# Designing an antibody Fv against a MerR family regulator

The target was a bacterial MerR family transcriptional regulator.

Target sequence (residues named without a prefix): MKKYFTIGETAALLGVSTQTLRFYDKKSILKPGYTDNENGYRYYTFEQFHYIDRIKYLQKMNMSLSDIKTIMESGDKIN

Starting Fv (heavy chain H: and light chain L:, each numbered sequentially): VH: EVQLQESGPSLVKPSQTLSLTCSVTGDSITNNPWSWIRKFPGNKLEYMGYIDMEGDSEYHPSLKSRISITRDTSKNQYYLQLNSVTTEDTATYYCASGDGFVWGAGTTVTVSS VL: DIVLTQSPATLSVTPGDSVSLSCRASQSIESSLHWYQQKSHESPRLLIKYASTLESGIPSRFSGSGSGTDFTLSINSVETEDFGMYFCQQNEREPFTFGGGTKLEIK

Predicted structure:
Amino acid sequence: MKKYFTIGETAALLGVSTQTLRFYDKKSILKPGYTDNENGYRYYTFEQFHYIDRIKYLQKMNMSLSDIKTIMESGDKIN
Amino acid sequence: EVQLQESGPSLVKPSQTLSLTCSVTGDSITNNPWSWIRKFPGNKLEYMGYIDMEGDSEYHPSLKSRISITRDTSKNQYYLQLNSVTTEDTATYYCASGDGFVWGAGTTVTVSS
Amino acid sequence: DIVLTQSPATLSVTPGDSVSLSCRASQSIESSLHWYQQKSHESPRLLIKYASTLESGIPSRFSGSGSGTDFTLSINSVETEDFGMYFCQQNEREPFTFGGGTKLEIK
Repeated sequence: MKKYFTIGETAALLGVSTQTLRFYDKKSILKPGYTDNENGYRYYTFEQFHYIDRIKYLQKMNMSLSDIKTIMESGDKIN
Repeated sequence: EVQLQESGPSLVKPSQTLSLTCSVTGDSITNNPWSWIRKFPGNKLEYMGYIDMEGDSEYHPSLKSRISITRDTSKNQYYLQLNSVTTEDTATYYCASGDGFVWGAGTTVTVSS
Repeated sequence: DIVLTQSPATLSVTPGDSVSLSCRASQSIESSLHWYQQKSHESPRLLIKYASTLESGIPSRFSGSGSGTDFTLSINSVETEDFGMYFCQQNEREPFTFGGGTKLEIK
């Protein structure tokens, strides 16, 4: 199994835009698993894909970005 | 399904401000980033910039000093302003979704005396 | 800025021919390369996303390949509706950029 995925590969697999993933990073909603120090490229892990899907879902339910960030940071169990 | 429609003047005089509106239906503009792209005579495409889900914008560096992309969430619209236009800004202007895969019909703007 | 160089600038073919269009990036964009078709007086239409994924509703005669810096759009057995402009676009690095286009025209 591939360990790291580029921002483009992640966007393709999850059906989100690369701008959305950059936005999540910029607002510290979800940071890349790894950022290359020399070229600045963002890499995501397979384990992060679930979090990206959750953020997408919460946004569609009109949850504020502040609340989404808080929930993601706390590891809160959402039902 | 998401649909985008550009509107605005087809003729703008040099040194004036070009102002365009994109009306979005089928999704809330707060759920995605949204872009402006233009196509020059001669088929050259330029990605001008986008507005993110919090209303903050990112611009192509060559346009940064004279471009503004804003939105009105109550109207589900986002806007392009391009200041100090010249004839070199004559192009067809498109709005597009943040996934980059849905485009408006385009609106042709001529900059001429 | 990442420069995308498309070649050839113009490709004249007869319906039924198979063709390949090239897009080369000035630095690696991995697989973040997308192909669009634009016919006269229409908006660009997405054909291929992420180098090789065929967009829903696009005929299977279109295919894409490549990664890194060298990318190819292939059309098996060109049909009359395929004539028009083809653009590549990258969104791996800001500012996002387009290639200069290839015109596919009837011979």

All structures and binding outcomes here were predicted by a model, and none was measured in an experiment.

## Round 1: H:T30->E

With H:T30->E, the Fv was predicted to bind about as tightly as the starting design, which remained the template. The threonine in CDR-H1 had only grazed target Q59, and the glutamate found no lasting partner, so there was apparently little to lose.

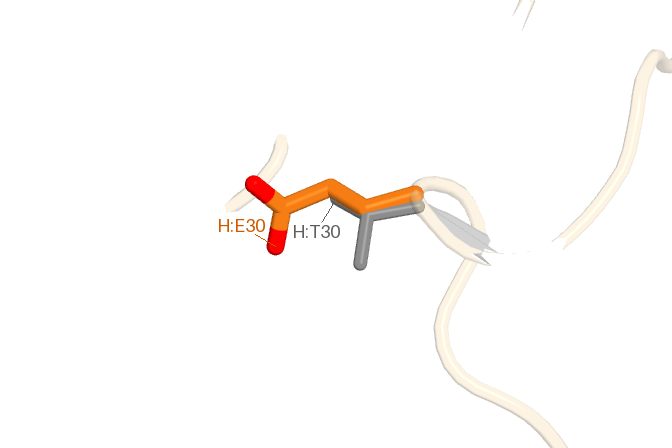
H:T30->E, with no target residue near enough to draw; close-ups show old side chains in gray, new ones in orange and target residues in blue. Dashes in these pictures mark polar contacts in a single prediction; the description keeps to bonds found in a majority of the models.

## Round 2: H:S35->K/L:S28->T

In the model, H:S35->K/L:S28->T left binding no better or worse, and the template stayed. Like the serine before it, H:K35 merely brushed Q19. L:T28 kept the hydrogen bond to Y41, plausibly because it came from the backbone. Elsewhere, H:D99 settled against S17, while H:Y47 lost its hydrogen bond to Q19.

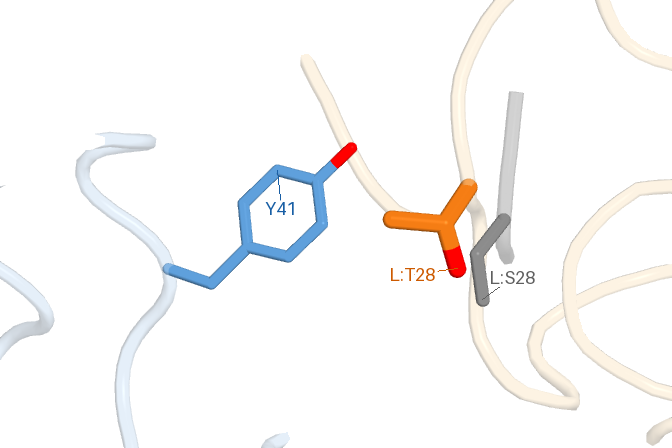
L:S28->T beside target Y41.

## Round 3: H:Y50->T/L:S28->G

The H:Y50->T/L:S28->G variant was expected to bind about as strongly as the template and was set aside. The smaller H:T50 still rested against Q19 and added a hydrogen bond to it, perhaps offsetting the loss of the H:G98 backbone bond to that residue. H:D99 again met S17. Even glycine preserved the backbone bond to Y41, suggesting that the L:S28 side chain mattered little.

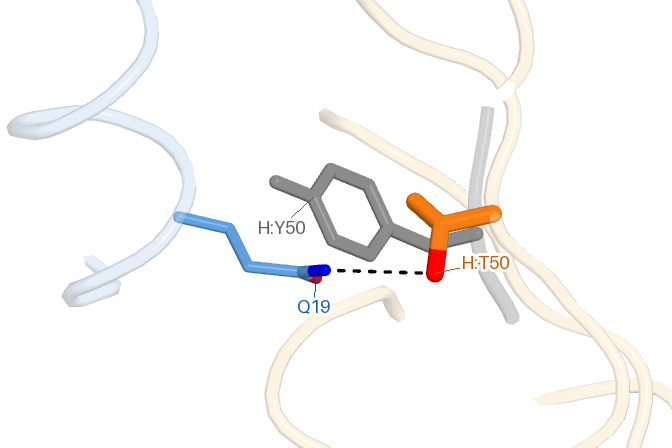
H:Y50->T beside target Q19.

## Round 4: L:E92->I/L:F96->Y

L:E92->I/L:F96->Y improved predicted binding and became the template. Both positions lay in CDR-L3. L:I92 retained the backbone hydrogen bond to R22 and added packing against Y41, whose aromatic ring suits a nonpolar neighbor. L:Y96 stayed against Q19 and, now carrying a hydroxyl, hydrogen-bonded to T18 and R22.

Elsewhere, L:E30 gained a hydrogen bond to Y43 and H:D99 contacted S17, while L:N91 lost its backbone bond to T18. Either substitution, or both, could have driven the gain.

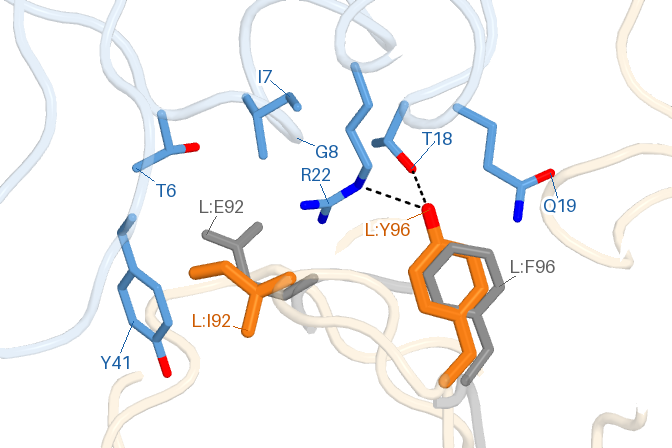
L:E92->I/L:F96->Y among target residues including T18, Q19, R22 and Y41.

## Round 5: H:D52->E/L:R93->K

After H:D52->E/L:R93->K, the complex was predicted to form about as readily as before, so the template stood. Each substitution preserved charge and the main contacts: H:E52 lay against F23, and L:K93 against Y41 with a hydrogen bond to the N39 backbone. L:N91 lost a backbone bond to R22, and L:E30 came near the similarly charged E9, without evident net cost.

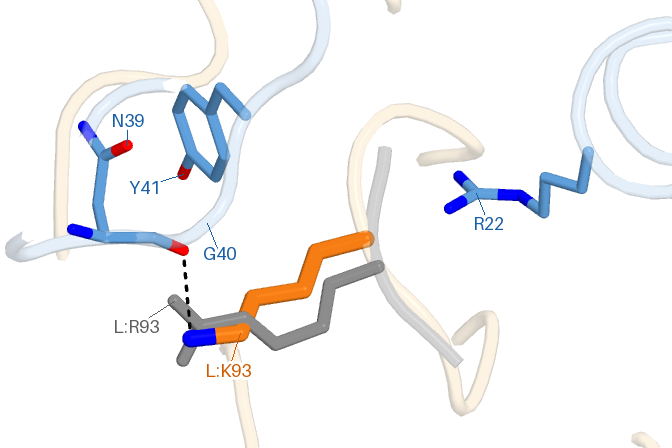
L:R93->K with target R22, N39, G40 and Y41.

## Round 6: L:I92->F/L:Y96->S

With L:I92->F/L:Y96->S, the Fv was predicted to bind more loosely, and the pair was dropped. L:F92 maintained the contacts with R22 and Y41, but the short L:S96 no longer reached T18, Q19 or R22.

In CDR-L1, L:Q27 and L:S28 lost hydrogen bonds to Y41, and L:E30 switched its bond from Y43 to T6 while approaching E9. Too little bulk at L:96, or a ring at L:92 disturbing the neighboring loop, might explain the decline.

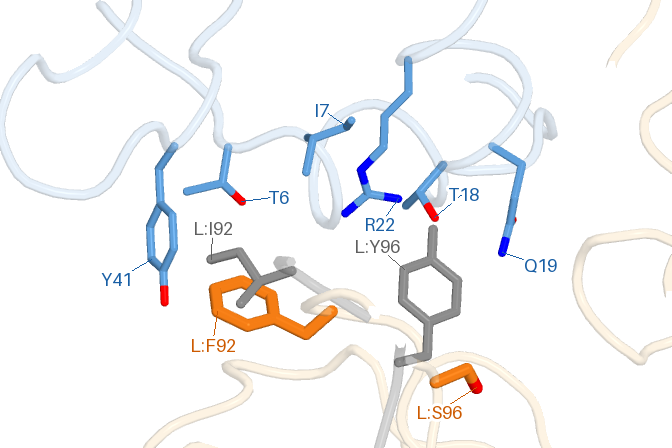
L:I92->F/L:Y96->S among target residues including T18, Q19, R22 and Y41.

## Round 7: L:E30->H

In the model, L:E30->H made the Fv a better binder, and it joined the template. The glutamate had leaned on T6 and Y43 and hydrogen-bonded to the latter. Histidine instead nestled against T6 and Y41, and L:I92 also reached T6.

Made alone, this substitution could be credited with the gain. A mostly neutral ring probably suited Y41 and avoided placing a negative charge near E9.

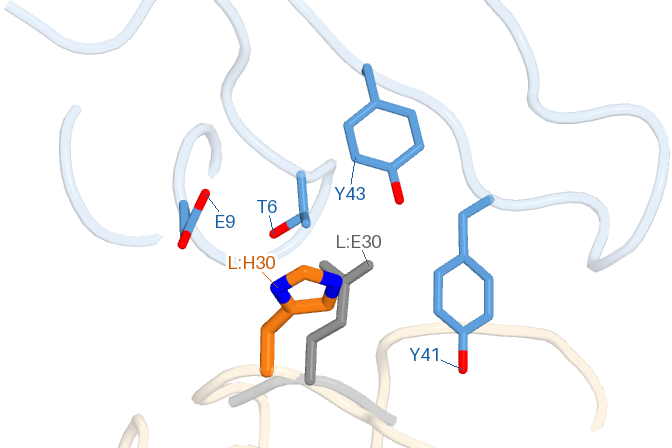
L:E30->H with target T6, E9, Y41 and Y43.

## Round 8: H:N31->L/L:Y96->I

The H:N31->L/L:Y96->I variant was expected to bind more strongly and was carried forward. H:L31 just skimmed Q59, where asparagine had made no stable contact. L:I96 gave up the tyrosine's hydrogen bonds to T18, Q19 and R22 and only brushed Q19, while L:E94 lost a salt bridge to R22. These changes, mostly losses, did not explain the improvement, and neither substitution was tested alone.

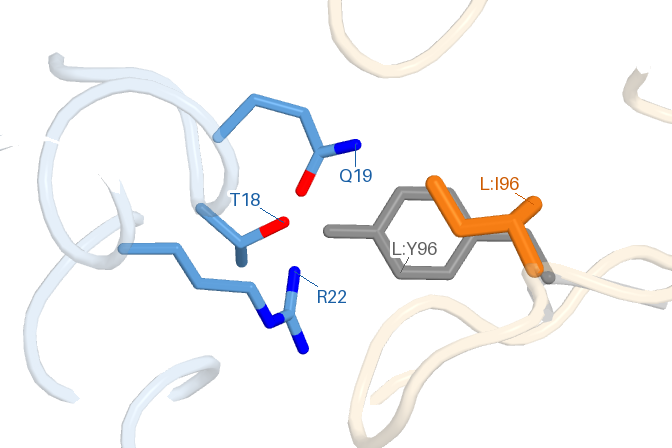
L:Y96->I with target T18, Q19 and R22.

## Round 9: L:R93->A

L:R93->A brought no real gain or loss in predicted binding, and the template kept its arginine. Alanine could not hydrogen-bond to the N39 backbone but still sat against Y41. That bond and the positive charge therefore looked dispensable.

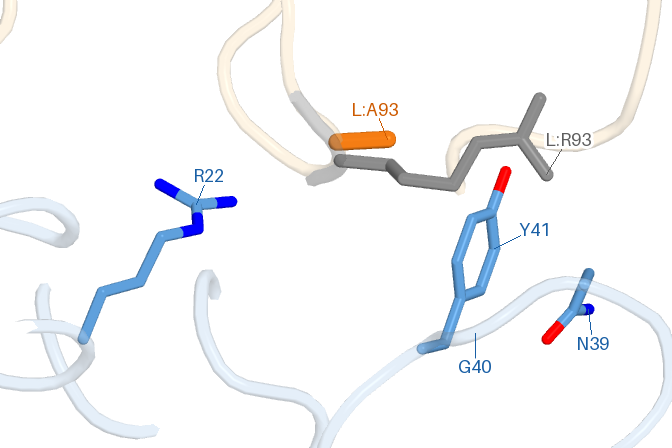
L:R93->A with target R22, N39, G40 and Y41.

## Round 10: H:L31->V/H:P33->L

After H:L31->V/H:P33->L, the modelled complex formed about as readily, leaving the template unchanged. H:V31 lost the faint contact with Q59, while H:L33 kept Q19 and extended to F23. H:D52 moved its salt bridge from K26 to K27, and L:N91 hydrogen-bonded to T18, but H:Y47 and H:Y50 lost contacts with Q19. The gains and losses may have cancelled.

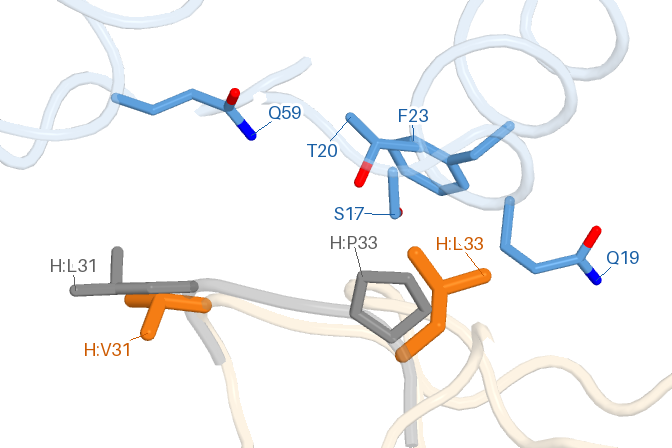
H:L31->V/H:P33->L with target S17, Q19, T20, F23 and Q59.

## Round 11: L:S32->Y/L:Y50->R

With L:S32->Y/L:Y50->R, predicted binding was far weaker, and the variant was discarded. In the template, L:S32 lightly touched T6 and G8, and L:Y50 in CDR-L2 covered G8 and A12. The model could not place the variant reliably, so its contacts were unknown.

Glycine and alanine let a partner come very close to a helix. A bulky tyrosine at L:32 may have crowded this surface, or arginine may have matched its nonpolar character poorly.

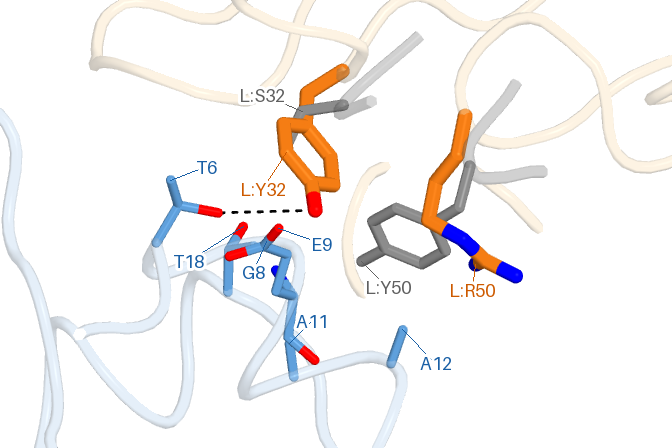
L:S32->Y/L:Y50->R with target residues including T6, G8, E9 and A12.

## Round 12: L:I29->V/L:E94->T

In the model, L:I29->V/L:E94->T left binding much the same and was not adopted. Valine, like isoleucine, only grazed Y41. L:T94 lost the glutamate's hydrogen bond to Q19 but remained against R22, suggesting that this position did not need an acid.

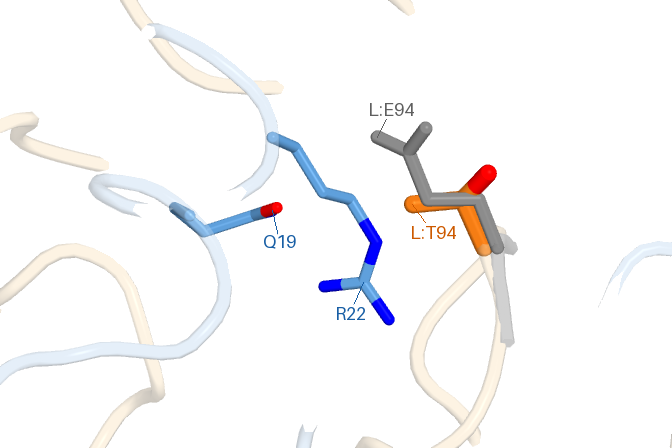
L:E94->T with target Q19 and R22.

## Round 13: H:E58->Y/L:I92->L

The H:E58->Y/L:I92->L variant was expected to bind much less strongly and was rejected. H:Y58 lay against K26 but could not replace the glutamate's salt bridge, and H:D52 lost its bridge to that lysine too. L:L92 held on to R22 and Y41 but let go of T6.

Packing of H:D99 against T18 and L:I2 against Y41 also disappeared, and new bonds to Q19 and R22 did not compensate. Lost charge pairing at K26 was a plausible cause, though leucine's different branching could have contributed.

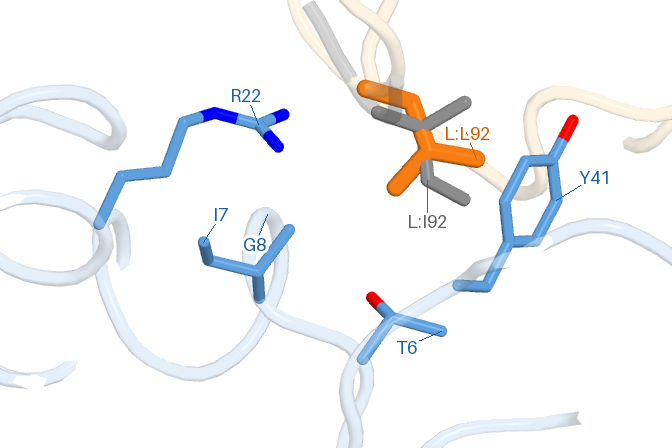
L:I92->L with target T6, I7, G8, R22 and Y41.

## Round 14: H:E54->F/H:D56->I

H:E54->F/H:D56->I made predicted binding far worse, so the template stayed. These CDR-H2 acids had formed salt bridges with K27. H:F54 retained packing against F23 and L65 but left K27, which H:I56 scarcely reached. H:D52 also lost its bridge to K26, although H:Y50 gained a hydrogen bond there. Nonpolar side chains apparently could not stand in for negative charge opposite the lysines.

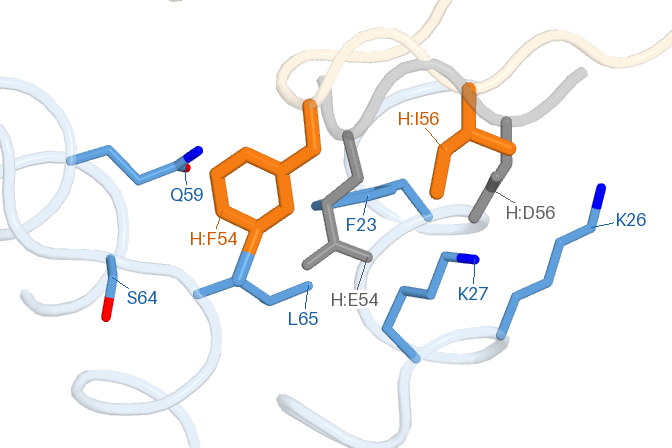
H:E54->F/H:D56->I with target residues including F23, K26, K27 and L65.

## Round 15: L:Y50->F/L:R93->W

After L:Y50->F/L:R93->W, the complex was predicted to form far less readily, and neither substitution was kept. L:F50 still covered G8 and A12. L:W93 lay against G40 and Y41 without bonding to N39. L:N91 and L:E94 lost hydrogen bonds to R22 and Q19, respectively, while others appeared between CDR-H3 and Q19 and between L:H30 and Y43.

Since alanine had shed the N39 bond harmlessly, a likelier cause was tryptophan's bulk shifting CDR-L3. A role for the missing L:Y50 hydroxyl could not be excluded.

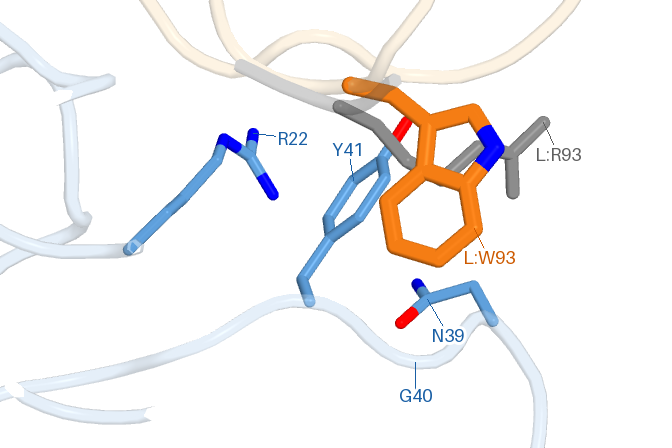
L:R93->W with target R22, N39, G40 and Y41.

## The final design

The round 8 template was the best overall, with far better predicted binding than the start and a confidently modelled interface. It carried H:N31->L/L:E30->H/L:E92->I/L:F96->I.

Final sequence: VH: EVQLQESGPSLVKPSQTLSLTCSVTGDSITLNPWSWIRKFPGNKLEYMGYIDMEGDSEYHPSLKSRISITRDTSKNQYYLQLNSVTTEDTATYYCASGDGFVWGAGTTVTVSS VL: DIVLTQSPATLSVTPGDSVSLSCRASQSIHSSLHWYQQKSHESPRLLIKYASTLESGIPSRFSGSGSGTDFTLSINSVETEDFGMYFCQQNIREPITFGGGTKLEIK

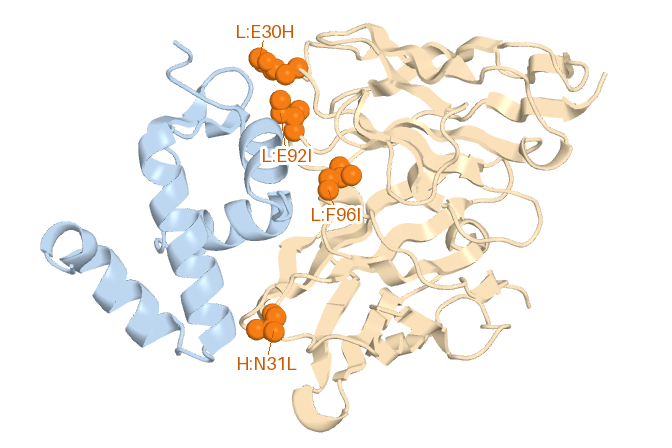
The final complex, with the target in pale blue, the binder in pale orange and side chains that differ from the start as orange spheres.

## What this target wants from a binder

On the heavy chain, the predictions favored an acidic CDR-H2, with H:D52 and H:E58 facing K26, and H:E54 and H:D56 facing K27. Alongside them, H:M53 covered T20 and F23, while H:P33, H:Y47, H:Y50 and H:D99 gathered around Q19.

On the light chain, they favored histidine at L:30 and isoleucine at L:92 against T6 and Y41, in place of glutamates. The best design also had a small L:S32, an aromatic L:Y50 over G8 and A12, CDR-L3 backbone bonds to R22, and medium-sized nonpolar residues at L:96 and H:31. Position L:28 tolerated other small residues, and L:93 accepted lysine or alanine.

The predictions argued against replacing the CDR-H2 acids with aromatic or nonpolar residues, adding bulk and charge near G8, or placing tryptophan at L:93 or serine at L:96. Each warning came from paired substitutions, so the share of any single residue remained uncertain.